# Editing an antibody Fv against a bacterial monooxygenase

The starting design is an antibody Fv that rests mainly through its light chain (LC) on helices and a strand of its target, an antibiotic biosynthesis monooxygenase from a Planctomycetota bacterium. All structures and binding effects here are computed, and none is measured.

Target: MRIIIAEMKAAPGKRAQLIDLLNGMLEPSRMEPGCISYRYFFSSEDPDLVHFYEQWQNQAAIDEHFASDHFRDLGVRIPDLIISGPDIRIYDAAPVEPAIS

Starting design: VH: DVQLQESGPSLVKPSQTLSLTCSVTGDSISSGEWSWIRKFPGNRLEYMGFVDYNGKTFYNPSLKSRISITRDTSKNQYYLDLNSVTTEDTATYYCANEELEYWGQGTLVTVSA VL: DIVLTQSPATLSVTPGNSVSLSCRASQSITLQVHWYQQKSHESPRLLIKYVLFRTSGIPSRFSGSGSGTDFTLSINSVETEDFGMYFCQQDFDELLTFGGGTKLEIK

The predicted pose of the binder on its target:
């Protein structure tokens, strides 16, 4: 399993537009066959700071996500809405204990 | 805005230690990673290494026996020491932040007898 | 070490025309490719992060693409201010490496 953590900061006055763009990513990304989970959060200490948390089945799933039309559209539109980032980190991860829900 | 500036001698003799200072303004070196990069004649860029907020370092294996990167958080400065230099160490030296987004202006260091 | 191979070494273009610069990695590096411009007597300037994301202040005529090991910087309608050196860089592992550069010059 792969985990993506991405960080970005909204430009002054652009938070609402950034939210609209990021919300548009949610359903298309979650519908990708290799997507396990896809969501973002704002920092309680900085209301303009966004963190994405994503879980993907494997590297092939991530490669398909990065090649998708919705990810490319994000790349075109996001530069005008943020003042820092995106800073993207990818981890190879496995559960250390069985999590039985 | 983050600004970085290199300072130090422009001429160093072979076998001596090359010592440079990076002065940082607009951000604190108490967080993140702080890097040194050099550009050789002929436009080849080489990543030299970093020092982080805990004082942990990473060094390019090709330099590991000769390089030391240190910091002084009270001055908001970090340093490069490169021991036993040869003429092959002649380059423009840059300091940069973790993402290599902010670079110093660069300083040319010539190693010559 | 992850080797980045840029081609061509020199690219001559008439202003107004479009160009593409190639960067090939010795192994898959996901999207961890970044592009820099360096003009004479200046520091490298970060143009694009993570293949696709233009940094603040970079004109929309610059765009990036690629997957796996093959990455491209495209400049649509080159302007005279665009001439200089272009480098790709990877941060997939702790030892960051740069490509050998492409010189963009006036034809």

Numbering runs sequentially along each chain, without an antibody scheme. In CDR-L1, LC T30 meets target Q59, and LC L31 lies against target F66 and F71. In CDR-L2, LC Y50 reaches the target strand at D87 and I88, LC L52 and F53 share target F71, and LC R54 rests on target P79. Framework residue LC K49 pairs with target D87. From CDR-H3 of the heavy chain (HC), E98 forms a salt bridge with target R89, while E99 sits near target D87.

## LC L31→K

What does a positive charge do here in CDR-L1?

Result: The edit is predicted to diminish binding sharply. Leucine lies against target F66 and F71, whereas the lysine mutant has no reliable placement. Burying a charge against these nonpolar rings is probably costly.

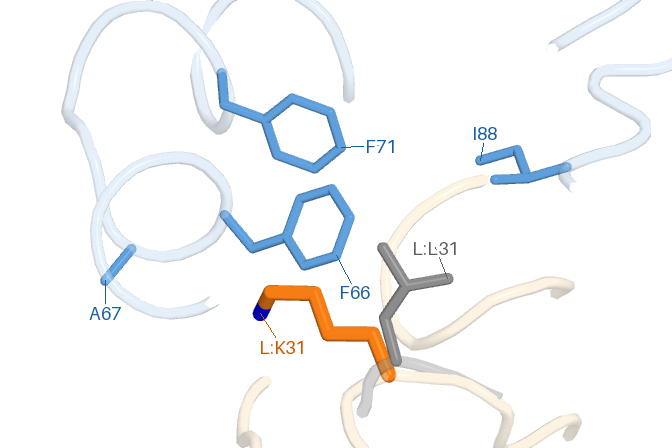
LC L31→K, overlaid on the earlier pose near target F66 and F71, with the old side chain gray, the new one orange and the target blue. Each close-up shows one of several predicted models, with close polar atoms joined by dashes; some don't hold up in repeat predictions, and the text doesn't count them.

## LC T30→N, Y50→N, F53→V, R54→Y

How does this reshaping of CDR-L1 and CDR-L2 fare?

Result: It is predicted to impair binding, and the pose becomes uncertain. In the current lead, LC F53 covers target F71, L74, G75, I78 and P86. Valine may be too short for that surface, though any of the edits could contribute.

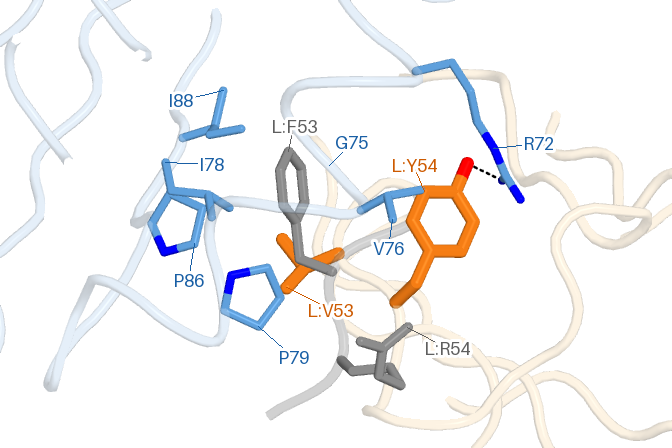
LC F53→V and R54→Y beside target G75, I78, P79 and P86.

## HC E99→D with LC L31→Y, Y50→L, L52→Y

Can tyrosines and leucines trade places while an acid shortens?

Result: Weaker binding is predicted, with no dependable pose. The swaps may crowd target F66 and F71 while removing the ring beside target I88. HC 99 also stays negative, like target D87.

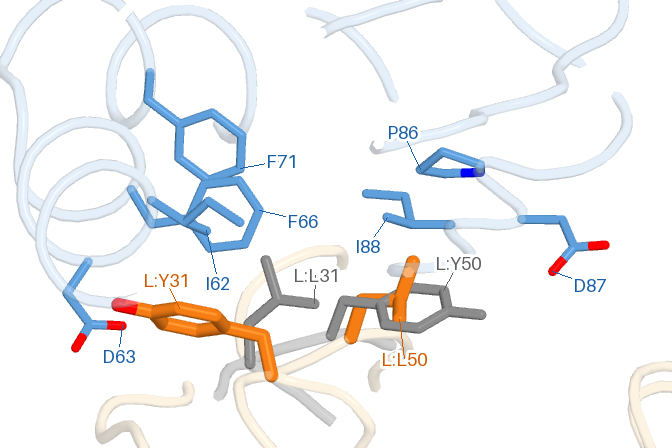
LC L31→Y and Y50→L near target F66, F71, D87 and I88.

## HC E99→Q with LC T30→N, Y50→D

What if a negative charge moves between chains?

Result: This mutant is predicted to diminish binding. Its placement is unclear, but aspartate at LC 50 would put an acid beside target D87, perhaps cancelling any relief from neutralizing HC E99.

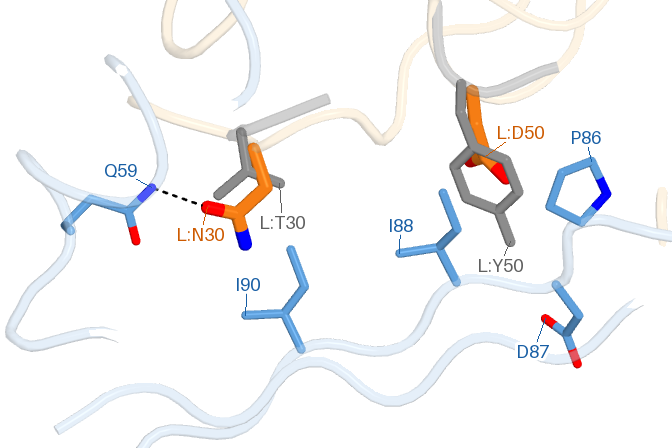
LC T30→N and Y50→D near target Q59, D87 and I88.

## HC E98→G with LC L31→A, Y50→F, R54→G

What follows from trimming these side chains?

Result: The edits are predicted to impair binding severely, and no pose is convincing. They remove the acid paired with target R89 and much of the material resting on target F66, F71 and P79. These losses cannot be weighed separately.

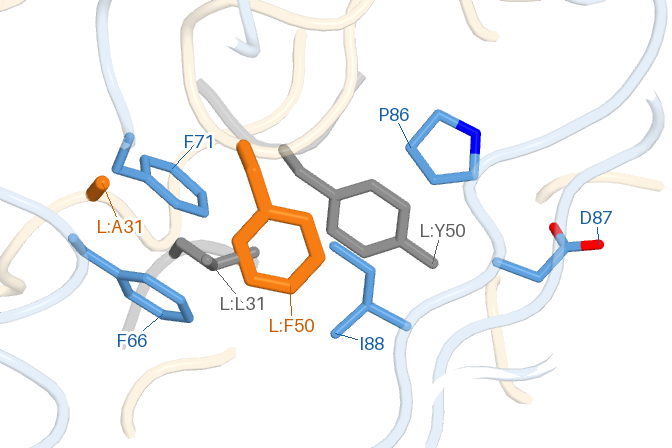
LC Y50→F and L31→A near target F66, F71, D87 and I88.

## HC E98→I with LC L31→M, K49→D, F53→L

How does a charge reversal fare alongside new aliphatic side chains?

Result: A large drop in binding is predicted, with the pose unresolved. LC K49 normally bridges to target D87 and hydrogen-bonds to the target P86 backbone, so aspartate would plausibly be repelled. Isoleucine at HC 98 cannot pair with target R89 either.

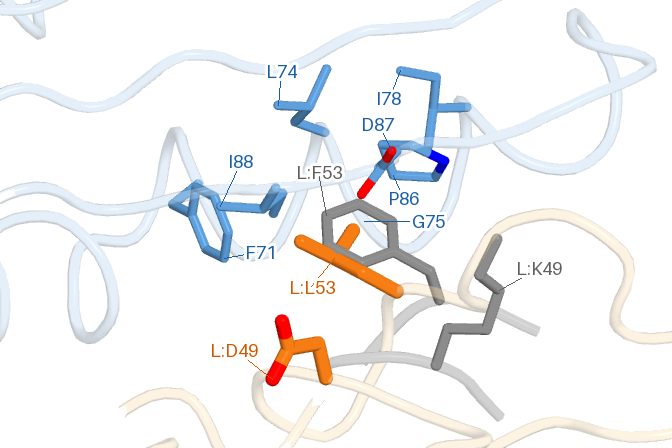
LC F53→L and K49→D near target F71, I78, P86 and D87.

## LC F53→L

Can leucine stand in for phenylalanine when nothing else changes?

Result: This edit alone is predicted to diminish binding greatly. The ring spans from the target's F71 helix to P86, while the leucine mutant cannot be placed reliably. A broad, flat shape seems to matter beyond simple hydrophobicity.

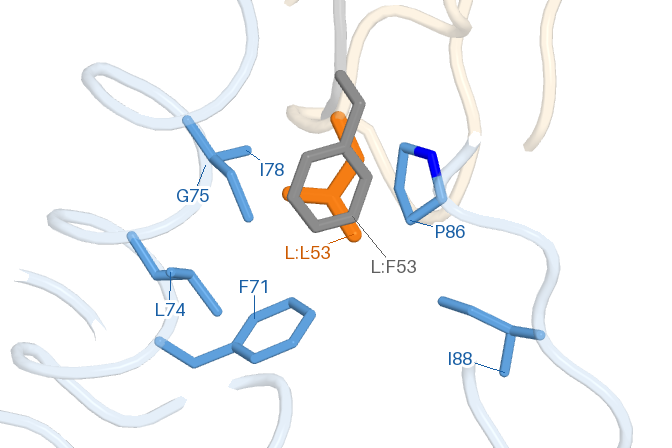
LC F53→L among target F71, L74, G75, I78 and P86.

## HC E99→K

What does reversing this CDR-H3 charge do?

Result: It is predicted to improve binding, and the mutant becomes the current lead. Glutamate sits close to the equally negative target D87. Lysine only grazes that residue, so relief of repulsion is a likelier explanation than a firm new bond.

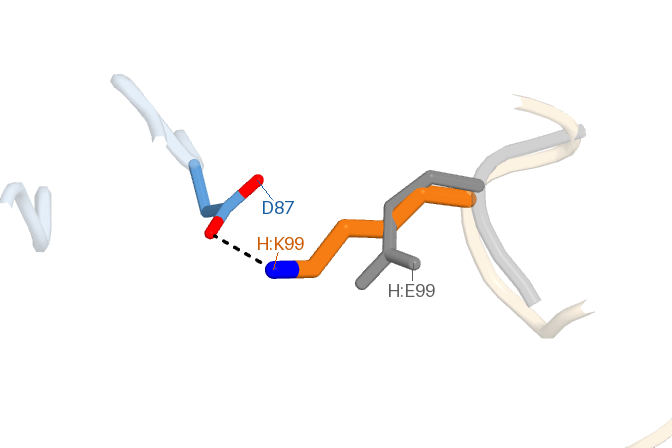
HC E99→K beside target D87.

## LC L31→I

Does moving a side chain's branch point matter?

Result: Isoleucine is predicted to boost binding and is carried forward. It touches target F66 and F71 just as leucine does, so the contacts do not explain the gain. A subtly closer fit is possible.

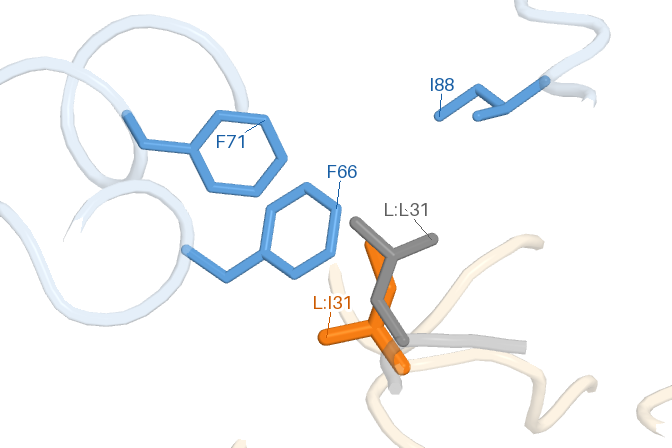
LC L31→I beside target F66, F71 and I88.

## LC I31→F

What about an aromatic ring at the same position?

Result: The ring is predicted to impair binding, so isoleucine stays. Phenylalanine keeps target F66 but gives up F71 for I88 and I90. This suggests that a compact side chain better fits the space between the target's rings.

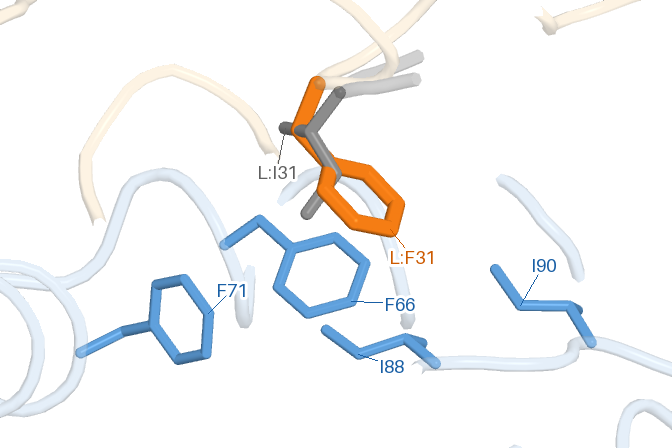
LC I31→F among target F66, F71, I88 and I90.

## LC K49→Y, Y50→V, L52→D, S56→H

How does the design respond to changes in and beside CDR-L2?

Result: Binding is predicted to fall steeply, and the docking is uncertain. The lysine paired with target D87 disappears, LC 50 shrinks, and an acid replaces the leucine against target F71. Each is a plausible cost.

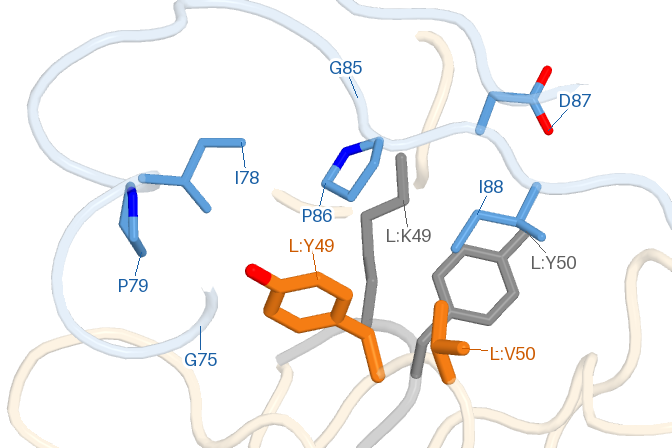
LC K49→Y and Y50→V near target P86, D87 and I88.

## LC Y50→F, L52→D, F53→Y

What if a hydroxyl shifts between rings and an acid joins them?

Result: The combination is predicted to impair binding heavily, leaving no trustworthy pose. LC Y50 hydrogen-bonds to the target I88 backbone, which may need its hydroxyl. The added polar groups would also face largely nonpolar surface around target F71.

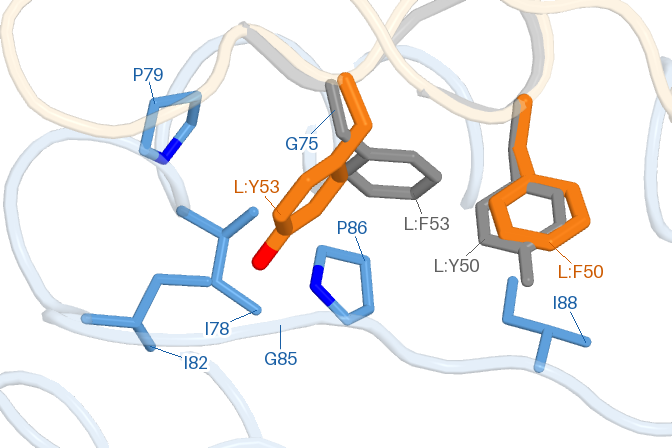
LC F53→Y and Y50→F, overlaid on the earlier pose near target I78, P86 and I88.

## LC Y50→I, R54→Y, S56→V

Does a more hydrophobic CDR-L2 suit this target?

Result: This version is predicted to diminish binding substantially, and its orientation is in doubt. Isoleucine lacks tyrosine's hydroxyl for the target I88 backbone, and LC 54 loses its positive charge near target P79 and D80. Neither change is isolated.

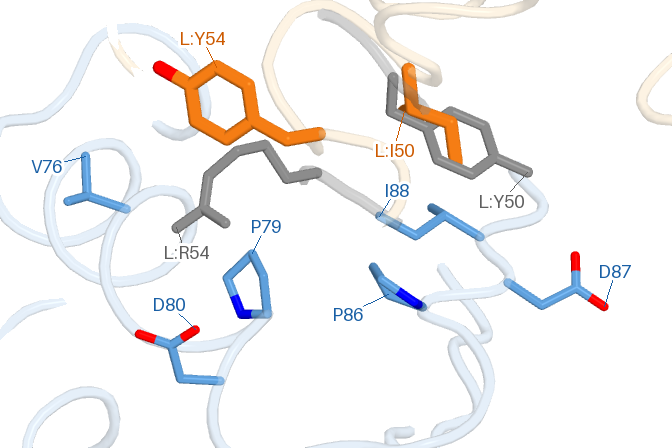
LC Y50→I and R54→Y near target P79, D80, D87 and I88.

## LC L52→A, F53→S, R54→F, S56→I

What happens when bulk shifts along CDR-L2?

Result: Much weaker binding is predicted, without a settled pose. Alanine and serine would leave target F71 and its neighbours poorly covered, and a ring one position along apparently cannot compensate.

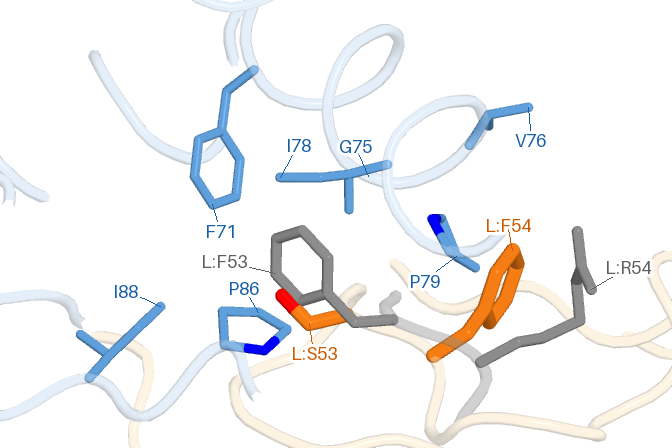
LC F53→S and R54→F near target F71, I78, P79 and P86.

## HC Y53→P with LC T30→Y, V51→A

How does a new CDR-L1 ring fare with edits in CDR-H2 and CDR-L2?

Result: Together they are predicted to boost binding, and all enter the current lead. LC T30 by now only brushes target Q59 and D63, whereas tyrosine lies against target Q59, I62, F66 and I90 and hydrogen-bonds to target R2. LC S28 and Q32 gain hydrogen bonds to target Q59 and the I88 backbone, respectively. The other edited positions make no steady contact but could influence loop shape, so the credit stays with the group.

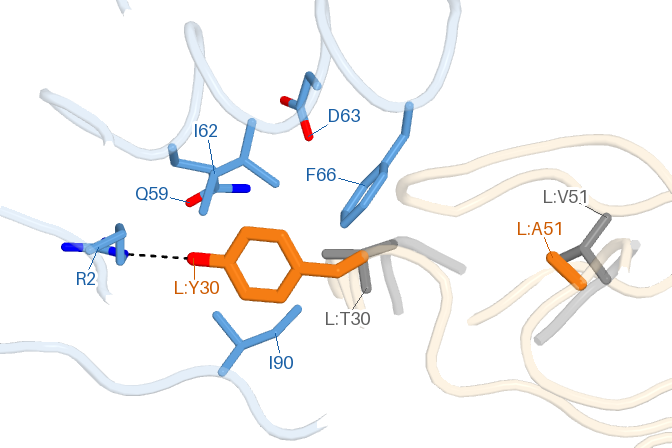
LC T30→Y and V51→A, with target R2, Q59, I62, F66 and I90.

## HC K99→Y

What does an uncharged ring do in CDR-H3?

Result: Tyrosine is predicted to diminish binding, and lysine is kept. In the current lead, HC K99 now forms a salt bridge with target D87, which tyrosine hardly reaches. Losing that attraction is the likely cost.

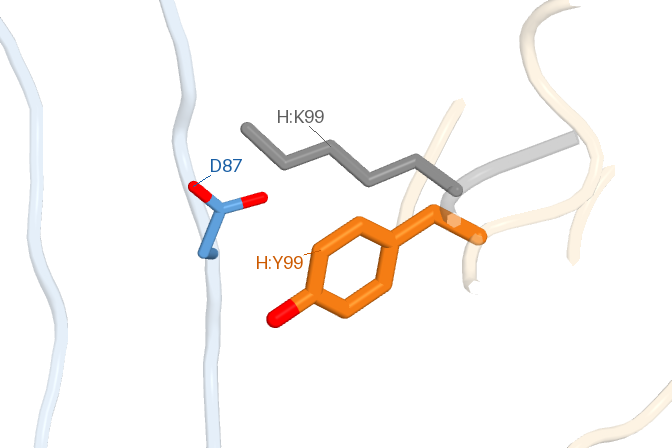
HC K99→Y beside target D87.

## HC S31→R with LC Y30→S, Q32→F, T55→V

What if the CDR-L1 ring moves along the loop, with edits in CDR-H1 and CDR-L2?

Result: The set is predicted to improve binding and is adopted. LC F32 rests on target I90, replacing glutamine's hydrogen bond to the target I88 backbone. LC S30 only skims target Q59, D63 and F66, and the hydrogen bonds to target R2 and Q59 disappear. HC R31 and LC V55 make no steady contact. Nonpolar packing on I90 may help, but the contacts do not fully explain the gain.

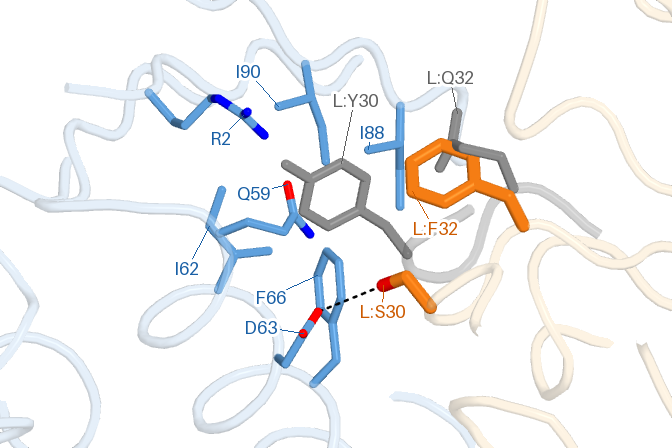
LC Y30→S and Q32→F near target Q59, F66, I88 and I90.

## The resulting design

This last mutant is the best overall, with a confidently modelled interface and far stronger predicted binding than the start. It carries HC S31→R, Y53→P and E99→K, plus LC T30→S, L31→I, Q32→F, V51→A and T55→V.

Final design: VH: DVQLQESGPSLVKPSQTLSLTCSVTGDSISRGEWSWIRKFPGNRLEYMGFVDPNGKTFYNPSLKSRISITRDTSKNQYYLDLNSVTTEDTATYYCANEKLEYWGQGTLVTVSA VL: DIVLTQSPATLSVTPGNSVSLSCRASQSISIFVHWYQQKSHESPRLLIKYALFRVSGIPSRFSGSGSGTDFTLSINSVETEDFGMYFCQQDFDELLTFGGGTKLEIK

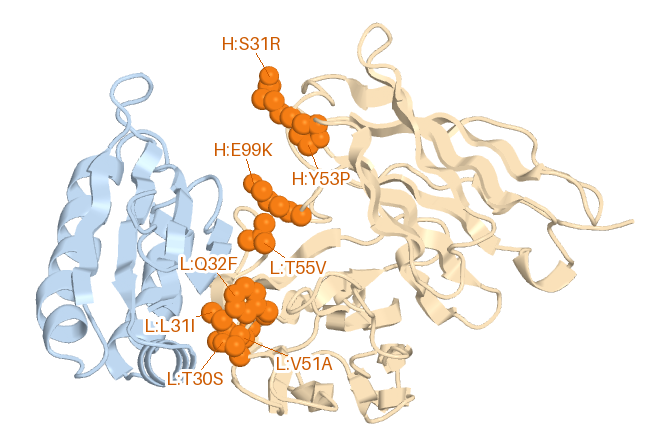
The whole final complex, with the target pale blue, the binder pale orange and side chains that differ from the start as orange spheres.

## What this target wants

The predictions favor nonpolar cover for the target's helical face. LC 53 calls for phenylalanine against target F71, G75, I78 and P86, with LC L52 alongside. At LC 31, isoleucine suits target F66 and F71 better than leucine, phenylalanine or lysine. The favored CDR-L1 variants also put a ring on target I90, from LC 30 or 32.

Along the target strand, they favor matched charges and backbone hydrogen bonds: LC K49 with target P86 and D87, LC Y50 with target I88, and HC E98 with target R89. LC R54 rests on target P79 and, in the final model, pairs with D80. These binder residues change only in groups, so their individual importance is inferred. HC 99 does best as lysine, although its contact with target D87 is absent from the final model.

The predictions argue against acids near target D87, charges against target F66 and F71, and shrinking LC F53.